# Variants of a minibinder against holo-[acyl-carrier-protein] synthase

The target is holo-[acyl-carrier-protein] synthase from Streptococcus agalactiae serotype V, the enzyme that attaches a phosphopantetheine arm to acyl carrier protein.

Target sequence: MIVGHGIDLQEIEAITKAYERNQRFAERVLTEQELLLFKGISNPKRQMSFLTGRWAAKEAYSKALGTGIGKVNFHDIEILSDDKGAPLITKEPFNGKSFVSISHSGNYAQASVILEEEK

The site is a mostly helical surface with charged, polar and hydrophobic side chains, and the binder is a helical protein of 94 residues.

Starting design: STLAELERTVALGQELVARLIALEANSRRLYQALKNAVDEAYRLMVRLAEELPDSEFQAIDFDNMFAVDEAFDRIEAQYLANRAANGEDDDDDQ

Here is the predicted structure of the unmutated complex.
Amino acid sequence: MIVGHGIDLQEIEAITKAYERNQRFAERVLTEQELLLFKGISNPKRQMSFLTGRWAAKEAYSKALGTGIGKVNFHDIEILSDDKGAPLITKEPFNGKSFVSISHSGNYAQASVILEEEK
Amino acid sequence: STLAELERTVALGQELVARLIALEANSRRLYQALKNAVDEAYRLMVRLAEELPDSEFQAIDFDNMFAVDEAFDRIEAQYLANRAANGEDDDDDQ
Repeated sequence: MIVGHGIDLQEIEAITKAYERNQRFAERVLTEQELLLFKGISNPKRQMSFLTGRWAAKEAYSKALGTGIGKVNFHDIEILSDDKGAPLITKEPFNGKSFVSISHSGNYAQASVILEEEK
Repeated sequence: STLAELERTVALGQELVARLIALEANSRRLYQALKNAVDEAYRLMVRLAEELPDSEFQAIDFDNMFAVDEAFDRIEAQYLANRAANGEDDDDDQ
């Protein structure tokens, strides 16, 4: 049974401005493994799209868990890639099945998260 | 305003840093509150980047916010090391 659904739409330029003010932005938002992926992206536009996508996905996840009560920290969620290159949640606070989709278009990234309980 | 919210969040972070340093970073409640404040500060920074023209955003002094974040790194490392050394947390508030 689906028990949560969240979406987030995030402007890439806003994330870029925050990152350019201090690269600690990325360290706070991304887990260590995500940060390694981020640092390995040589194209700056793709690098900012990656960061924005992970930001949007973590915001969408927080929305899927519910209202702001019991906020989820950025480092509580880790999103890597599966064998097909699709985003895969590898660390999370929810004890059930979770699904994430991340899309990029123009100056925006969008993420959708679905949380499903067994039974 | 968003800037006022950020200033209050950073001030809270500064107070929590001081309390964790003074009390040795063993309080789960204070640690979690500081972790939340740091994340919220970055959310507010992104909101400012969305709301303001570039020139106004670049004029904001974020140094205290970044200092709180740097202090939090050290507090978190110590907190996690203490918990690992003890195995389980017998004394934390829930």

On the target, A14, I15, A18, F25, W55 and F74 supply the hydrophobic surface. They are accompanied by basic K17, R21, R24 and R28, acidic E59 and D76, and polar N73. The binder meets them with its second, third and fourth helices.

All structures and outcomes here are computed predictions, and no binding has been measured. Each variant is made from and compared with the parent, the best design at that point.

1. What does V to M at position 46 do? Predicted affinity is far lower. In the parent, V46 on binder helix 2 rests against the target's I15, F25 and W55. With methionine the binder sits differently, and the residue meets target R21 instead. The longer side chain probably does not fit the hydrophobic space that valine occupies.

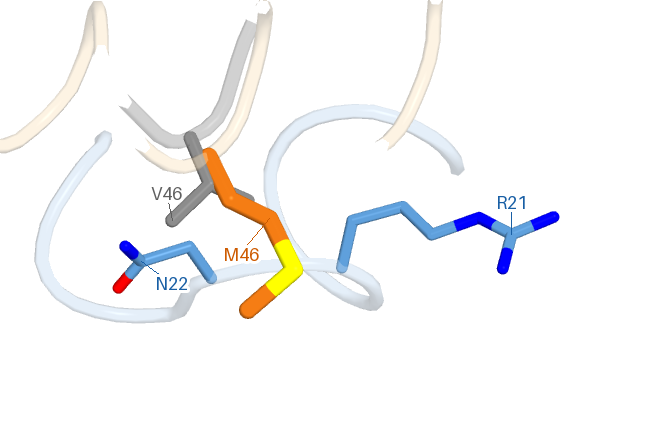
V to M at position 46 is overlaid near target R21 and N22, with the old side chain gray, the new one orange and target residues blue. Each close-up shows one of several predicted models, with close polar atoms joined by dashes; a bond that most other predictions lack is treated as absent in the text.

2. How does A to I at position 49 fare? This variant is expected to be a much weaker binder. A49, on helix 2, lies against target A14 and K17, whereas isoleucine ends up by target N22, F25 and R28 in a different binding arrangement. That suggests the helix runs too close to the target here to admit a branched side chain.

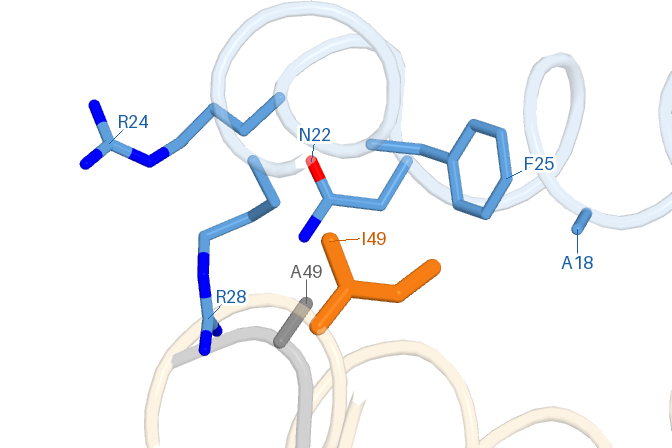
An overlay shows A to I at position 49 with target N22, F25 and R28.

3. What follows from Y to M at position 42? The modelled interaction gets stronger, and this variant becomes the parent. Both side chains reach from helix 2 to target F25 and R28. Elsewhere, binder F66 gains contact with target R24 and F25, and binder K35 adds a backbone hydrogen bond to target N73. Flexible methionine may let the surfaces settle together more easily than a rigid ring does.

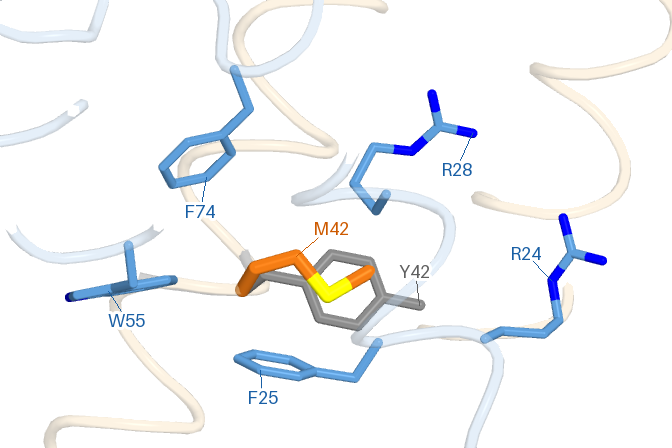
Y to M at position 42 appears among target F25, R28, W55 and F74.

4. What is the effect of A to T at position 49? The variant scores far below the parent. The binder again shifts, exchanging alanine's contacts with target A14 and K17 for threonine's with target N22, R24 and R28. Threonine is smaller and more polar than isoleucine, but both branch next to the backbone, so crowding is the likely common cause.

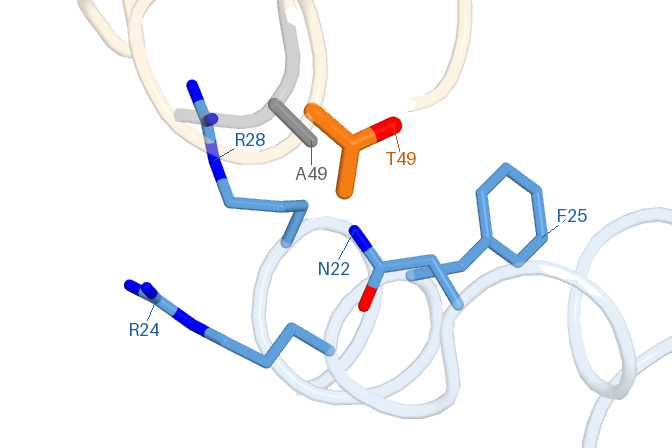
A to T at position 49 is overlaid beside target N22, R24 and R28.

5. What happens with R to L at position 43, V to F at position 46, Q to D at position 58 and E to M at position 70? Predicted affinity is much lower, and the binder cannot be placed reliably. The edits remove R43's salt bridge to target E59, enlarge the residue facing target I15, F25 and W55, and alter neighbors of target R21 and R24. No single edit can be blamed.

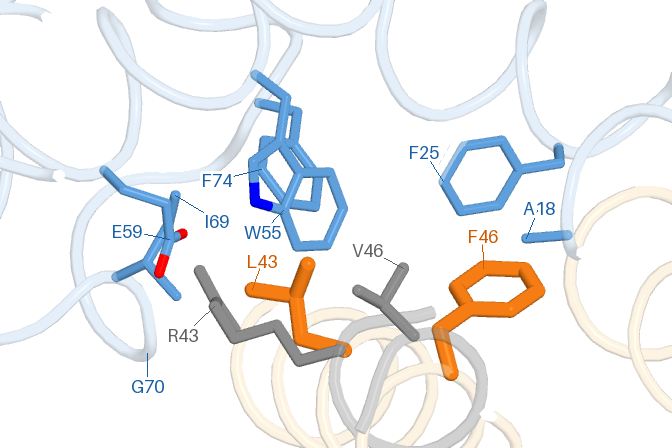
V to F at position 46 and R to L at position 43 are overlaid near target F25, W55, E59 and F74.

6. What about M to W at position 45? The modelled interaction gets far weaker. M45 on helix 2 lies against target A18 and R21, while the variant has no dependable placement from which to read contacts. The broad indole ring is plausibly too bulky for a space that suits a slender chain.

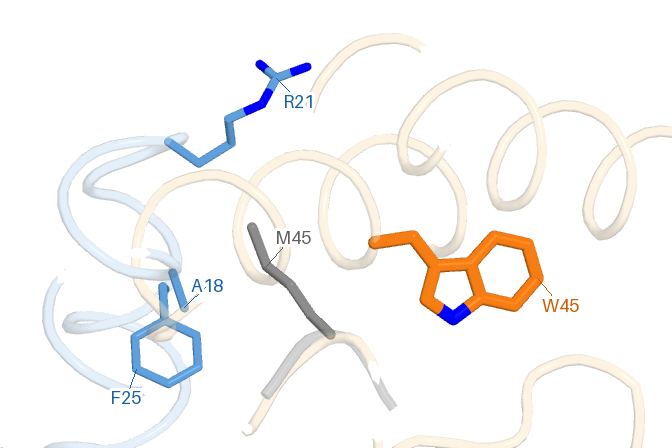
An overlay shows M to W at position 45 with target A18, R21 and F25.

7. How does Q to W at position 58 compare? It scores below the parent. Q58 on helix 3 makes a backbone hydrogen bond with target R21, whereas tryptophan leans on target E20 and R21 without that bond. The contacts that binder K35 and F66 gain in variant 3 also disappear, so the ring may disturb the fit well beyond its own position.

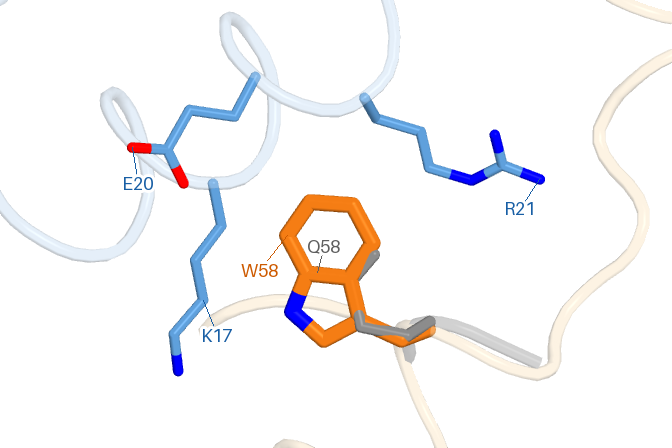
Q to W at position 58 is shown beside target K17, E20 and R21.

8. What comes of D to S at position 39? Predicted affinity is higher, making this the new parent. On helix 2, serine keeps the hydrogen bond to target N73 and the contact with target F74, but gives up aspartate's bond to the F74 backbone. Binder A49 gains a backbone hydrogen bond to target K17, while binder Q32 and K35 each lose a bond to target N73. These exchanges do not clearly explain the gain.

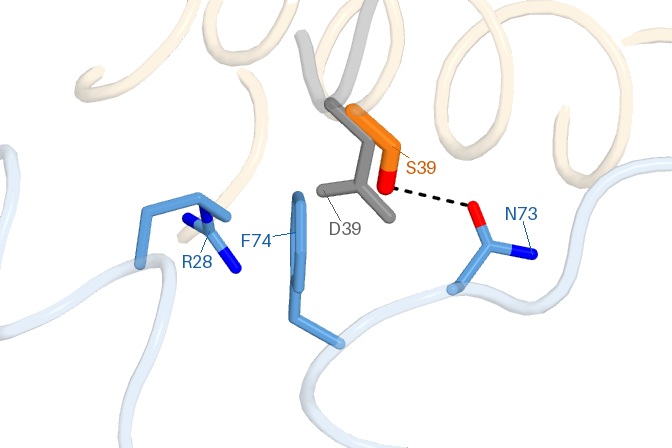
D to S at position 39 appears with target R28, N73 and F74.

9. What does R to E at position 43 do? The variant is expected to be a far weaker binder. R43 on helix 2 lies along target W55 and F74, forms a salt bridge with target E59 and bonds to the backbone of target V72. Glutamate still touches W55 but brings a negative charge next to E59, probably turning attraction into repulsion.

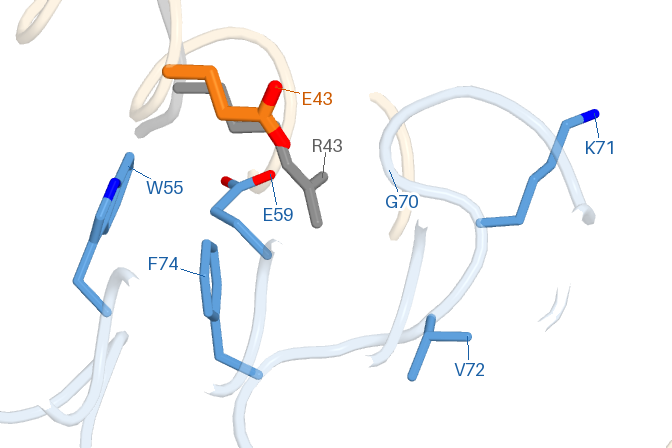
R to E at position 43 is drawn with target W55, E59, V72 and F74.

10. How do S to D at position 39, M to Y at position 42, M to F at position 45 and Q to E at position 58 fare together? The variant scores far below the parent and has no trustworthy placement. The first two edits restore starting residues, and Q58 only grazes target R21 in this parent. A ring at position 45, facing target A18 and R21, is a suspect given variant 6, but its effect is not isolated.

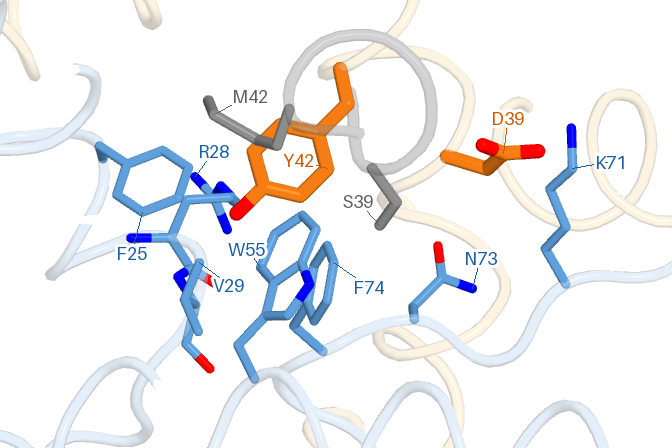
M to Y at position 42 and S to D at position 39 are overlaid near target F25, R28, N73 and F74.

11. What results from S to D at position 39, I to L at position 60, N to P at position 64 and D to G at position 89? The modelled interaction gets stronger, and all four edits pass into the new parent. Aspartate recovers its bond to the backbone of target F74, and binder Q32 and K35 recover theirs to target N73. Loop residue 60 keeps its backbone bond to target R21, while positions 64 and 89 make no lasting target contact. Since serine alone scores above aspartate in variant 8, the gain may involve the binder's own shape, though no edit can be singled out.

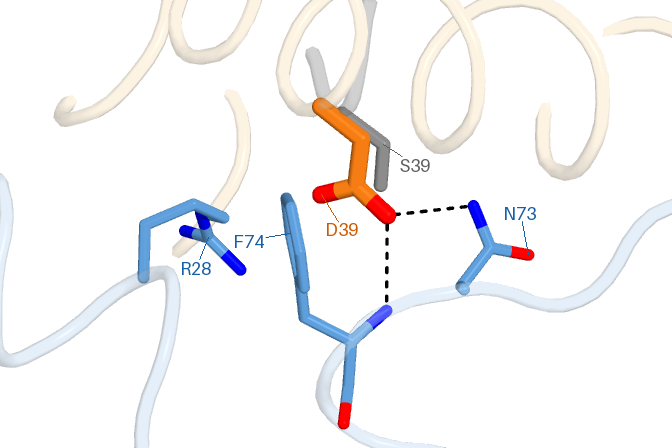
S to D at position 39 is shown with target R28, N73 and F74.

12. What about D to H at position 39, Q to W at position 58, D to W at position 69 and E to Q at position 70? Predicted affinity is lower. Histidine preserves the contacts with target N73 and F74. On helix 4, W69 touches target N22, F25 and R28 but forfeits the salt bridges to target R24 and R28, and Q70 leaves R24. Lost charge pairing may matter, although W58 is already unfavorable alone in variant 7.

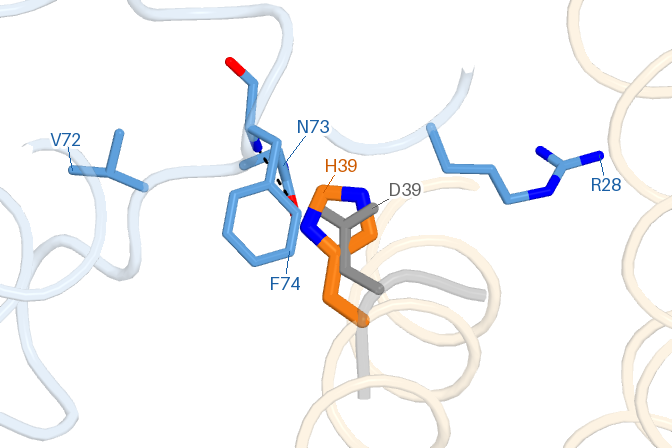
D to H at position 39 appears beside target V72, N73 and F74.

13. What happens with E to N at position 50, D to L at position 54, F to A at position 62 and D to L at position 69? This variant is expected to be a weaker binder. N50 lacks glutamate's hydrogen bond to target Q10, and A62 hardly reaches target R21. The leucines cannot replace the salt bridges from D54 to target K17 or from D69 to target R24 and R28. Any of these losses could contribute.

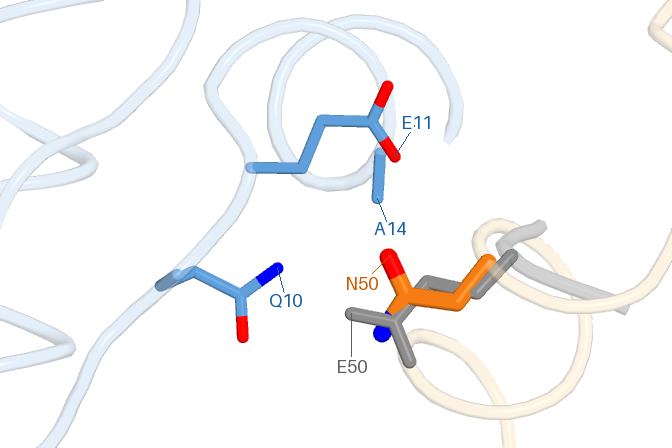
E to N at position 50 is drawn with target Q10, E11 and A14.

14. How do I to V at position 21, Q to M at position 32, K to R at position 35 and M to Y at position 42 compare? Together they score below the parent. Binder position 21 has no regular target contact, M32 loses the hydrogen bond to target N73, and R35 retains the salt bridge to target D76. As tyrosine returns, binder F66 leaves target R24 and F25. This mirrors variant 3 and suggests that position 42 accounts for some of the drop.

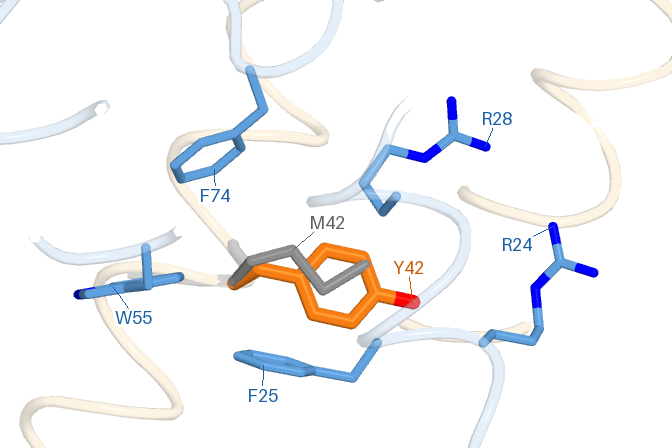
M to Y at position 42 appears among target R24, F25, R28 and W55.

15. What is the effect of E to F at position 50? Predicted affinity is about the same, and the parent stays. E50 on helix 2 bonds to target Q10 and touches target A14, but sits near the like charge of target E11. Phenylalanine simply rests against E11, so relief from repulsion may offset the lost contacts. Binder D54 also trades its salt bridge with target K17 for plain contact.

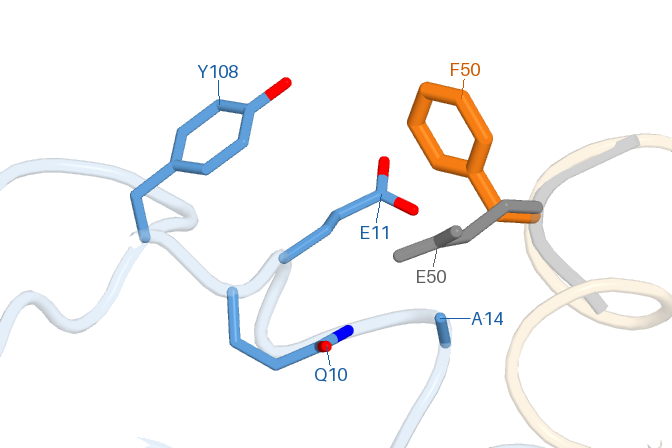
E to F at position 50 is shown with target Q10, E11, A14 and Y108.

16. What follows from D to W at position 54? The modelled interaction gets much weaker. D54 on helix 3 pairs with target K17 while lying near the acidic target E13, and tryptophan instead lies against target K17 and E20. Variant 15 loses the same salt bridge at no net cost, so the ring's bulk on this charged surface may matter more.

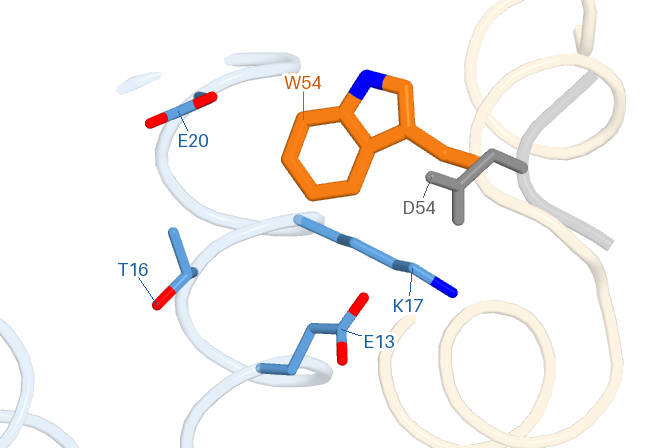
D to W at position 54 appears beside target E13, K17 and E20.

17. How does K to M at position 35 fare? Predicted affinity is far lower. Methionine keeps this helix 2 position's contact and backbone hydrogen bond with target N73, but cannot form lysine's salt bridge to target D76. Because the two side chains are similar in shape, the missing positive charge is the likely cause.

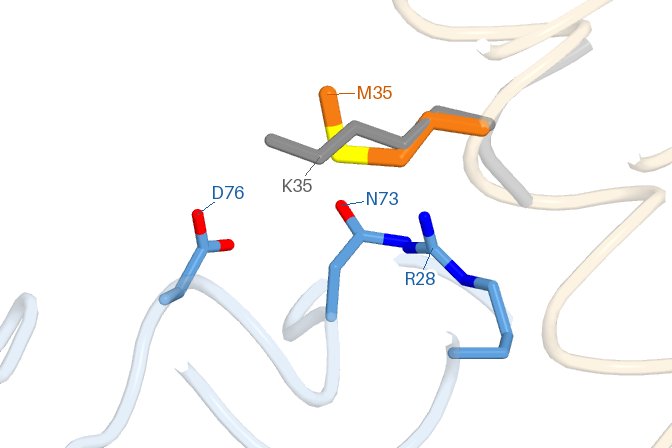
K to M at position 35 is drawn with target R28, N73 and D76.

18. What does F to Y at position 57 do? The variant scores about level with the parent and is not carried forward. Either ring extends from helix 3 to target K17 and R21, and the tyrosine variant adds a backbone hydrogen bond to R21. The shared ring seems to do the work, with the hydroxyl making little difference.

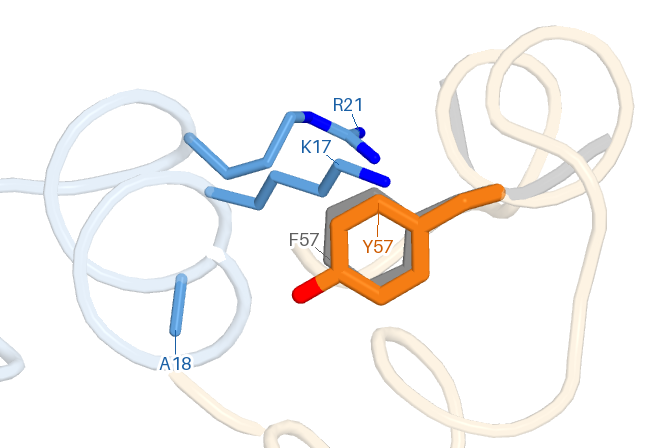
F to Y at position 57 is shown with target K17, A18 and R21.

The best design overall is variant 11, which has a confidently modelled interface and is expected to be a far stronger binder than the start. It carries Y to M at position 42, I to L at position 60, N to P at position 64 and D to G at position 89.

Final design: STLAELERTVALGQELVARLIALEANSRRLYQALKNAVDEAMRLMVRLAEELPDSEFQALDFDPMFAVDEAFDRIEAQYLANRAANGEGDDDDQ

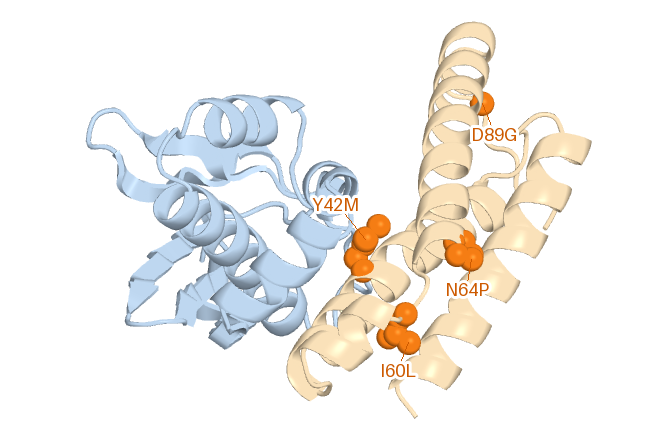
The whole final complex shows the target in pale blue and the binder in pale orange, with side chains that differ from the start as orange spheres.

Against this target, the predictions favor a closely fitting helix 2 with modest hydrophobic side chains: methionine at position 42 against target F25 and R28, methionine at 45 against target A18 and R21, valine at 46 against target I15, F25 and W55, and alanine at 49 against target A14 and K17. Every variant with a larger residue at 45, 46 or 49 scores far below its parent.

Around that core, they favor complementary charges. Binder positions 35 and 43 do best positive, facing target D76 and E59. Binder D69 and D73 pair with target R24 and R28, although D69 is changed only in combinations and D73 never. Position 39 accommodates serine or aspartate as a hydrogen-bond partner for target N73, position 50 accepts glutamate or phenylalanine, and position 57 takes phenylalanine or tyrosine. The predictions argue against crowding helix 2, removing or reversing the positive charges at 35 and 43, and placing tryptophan at 54 or 58.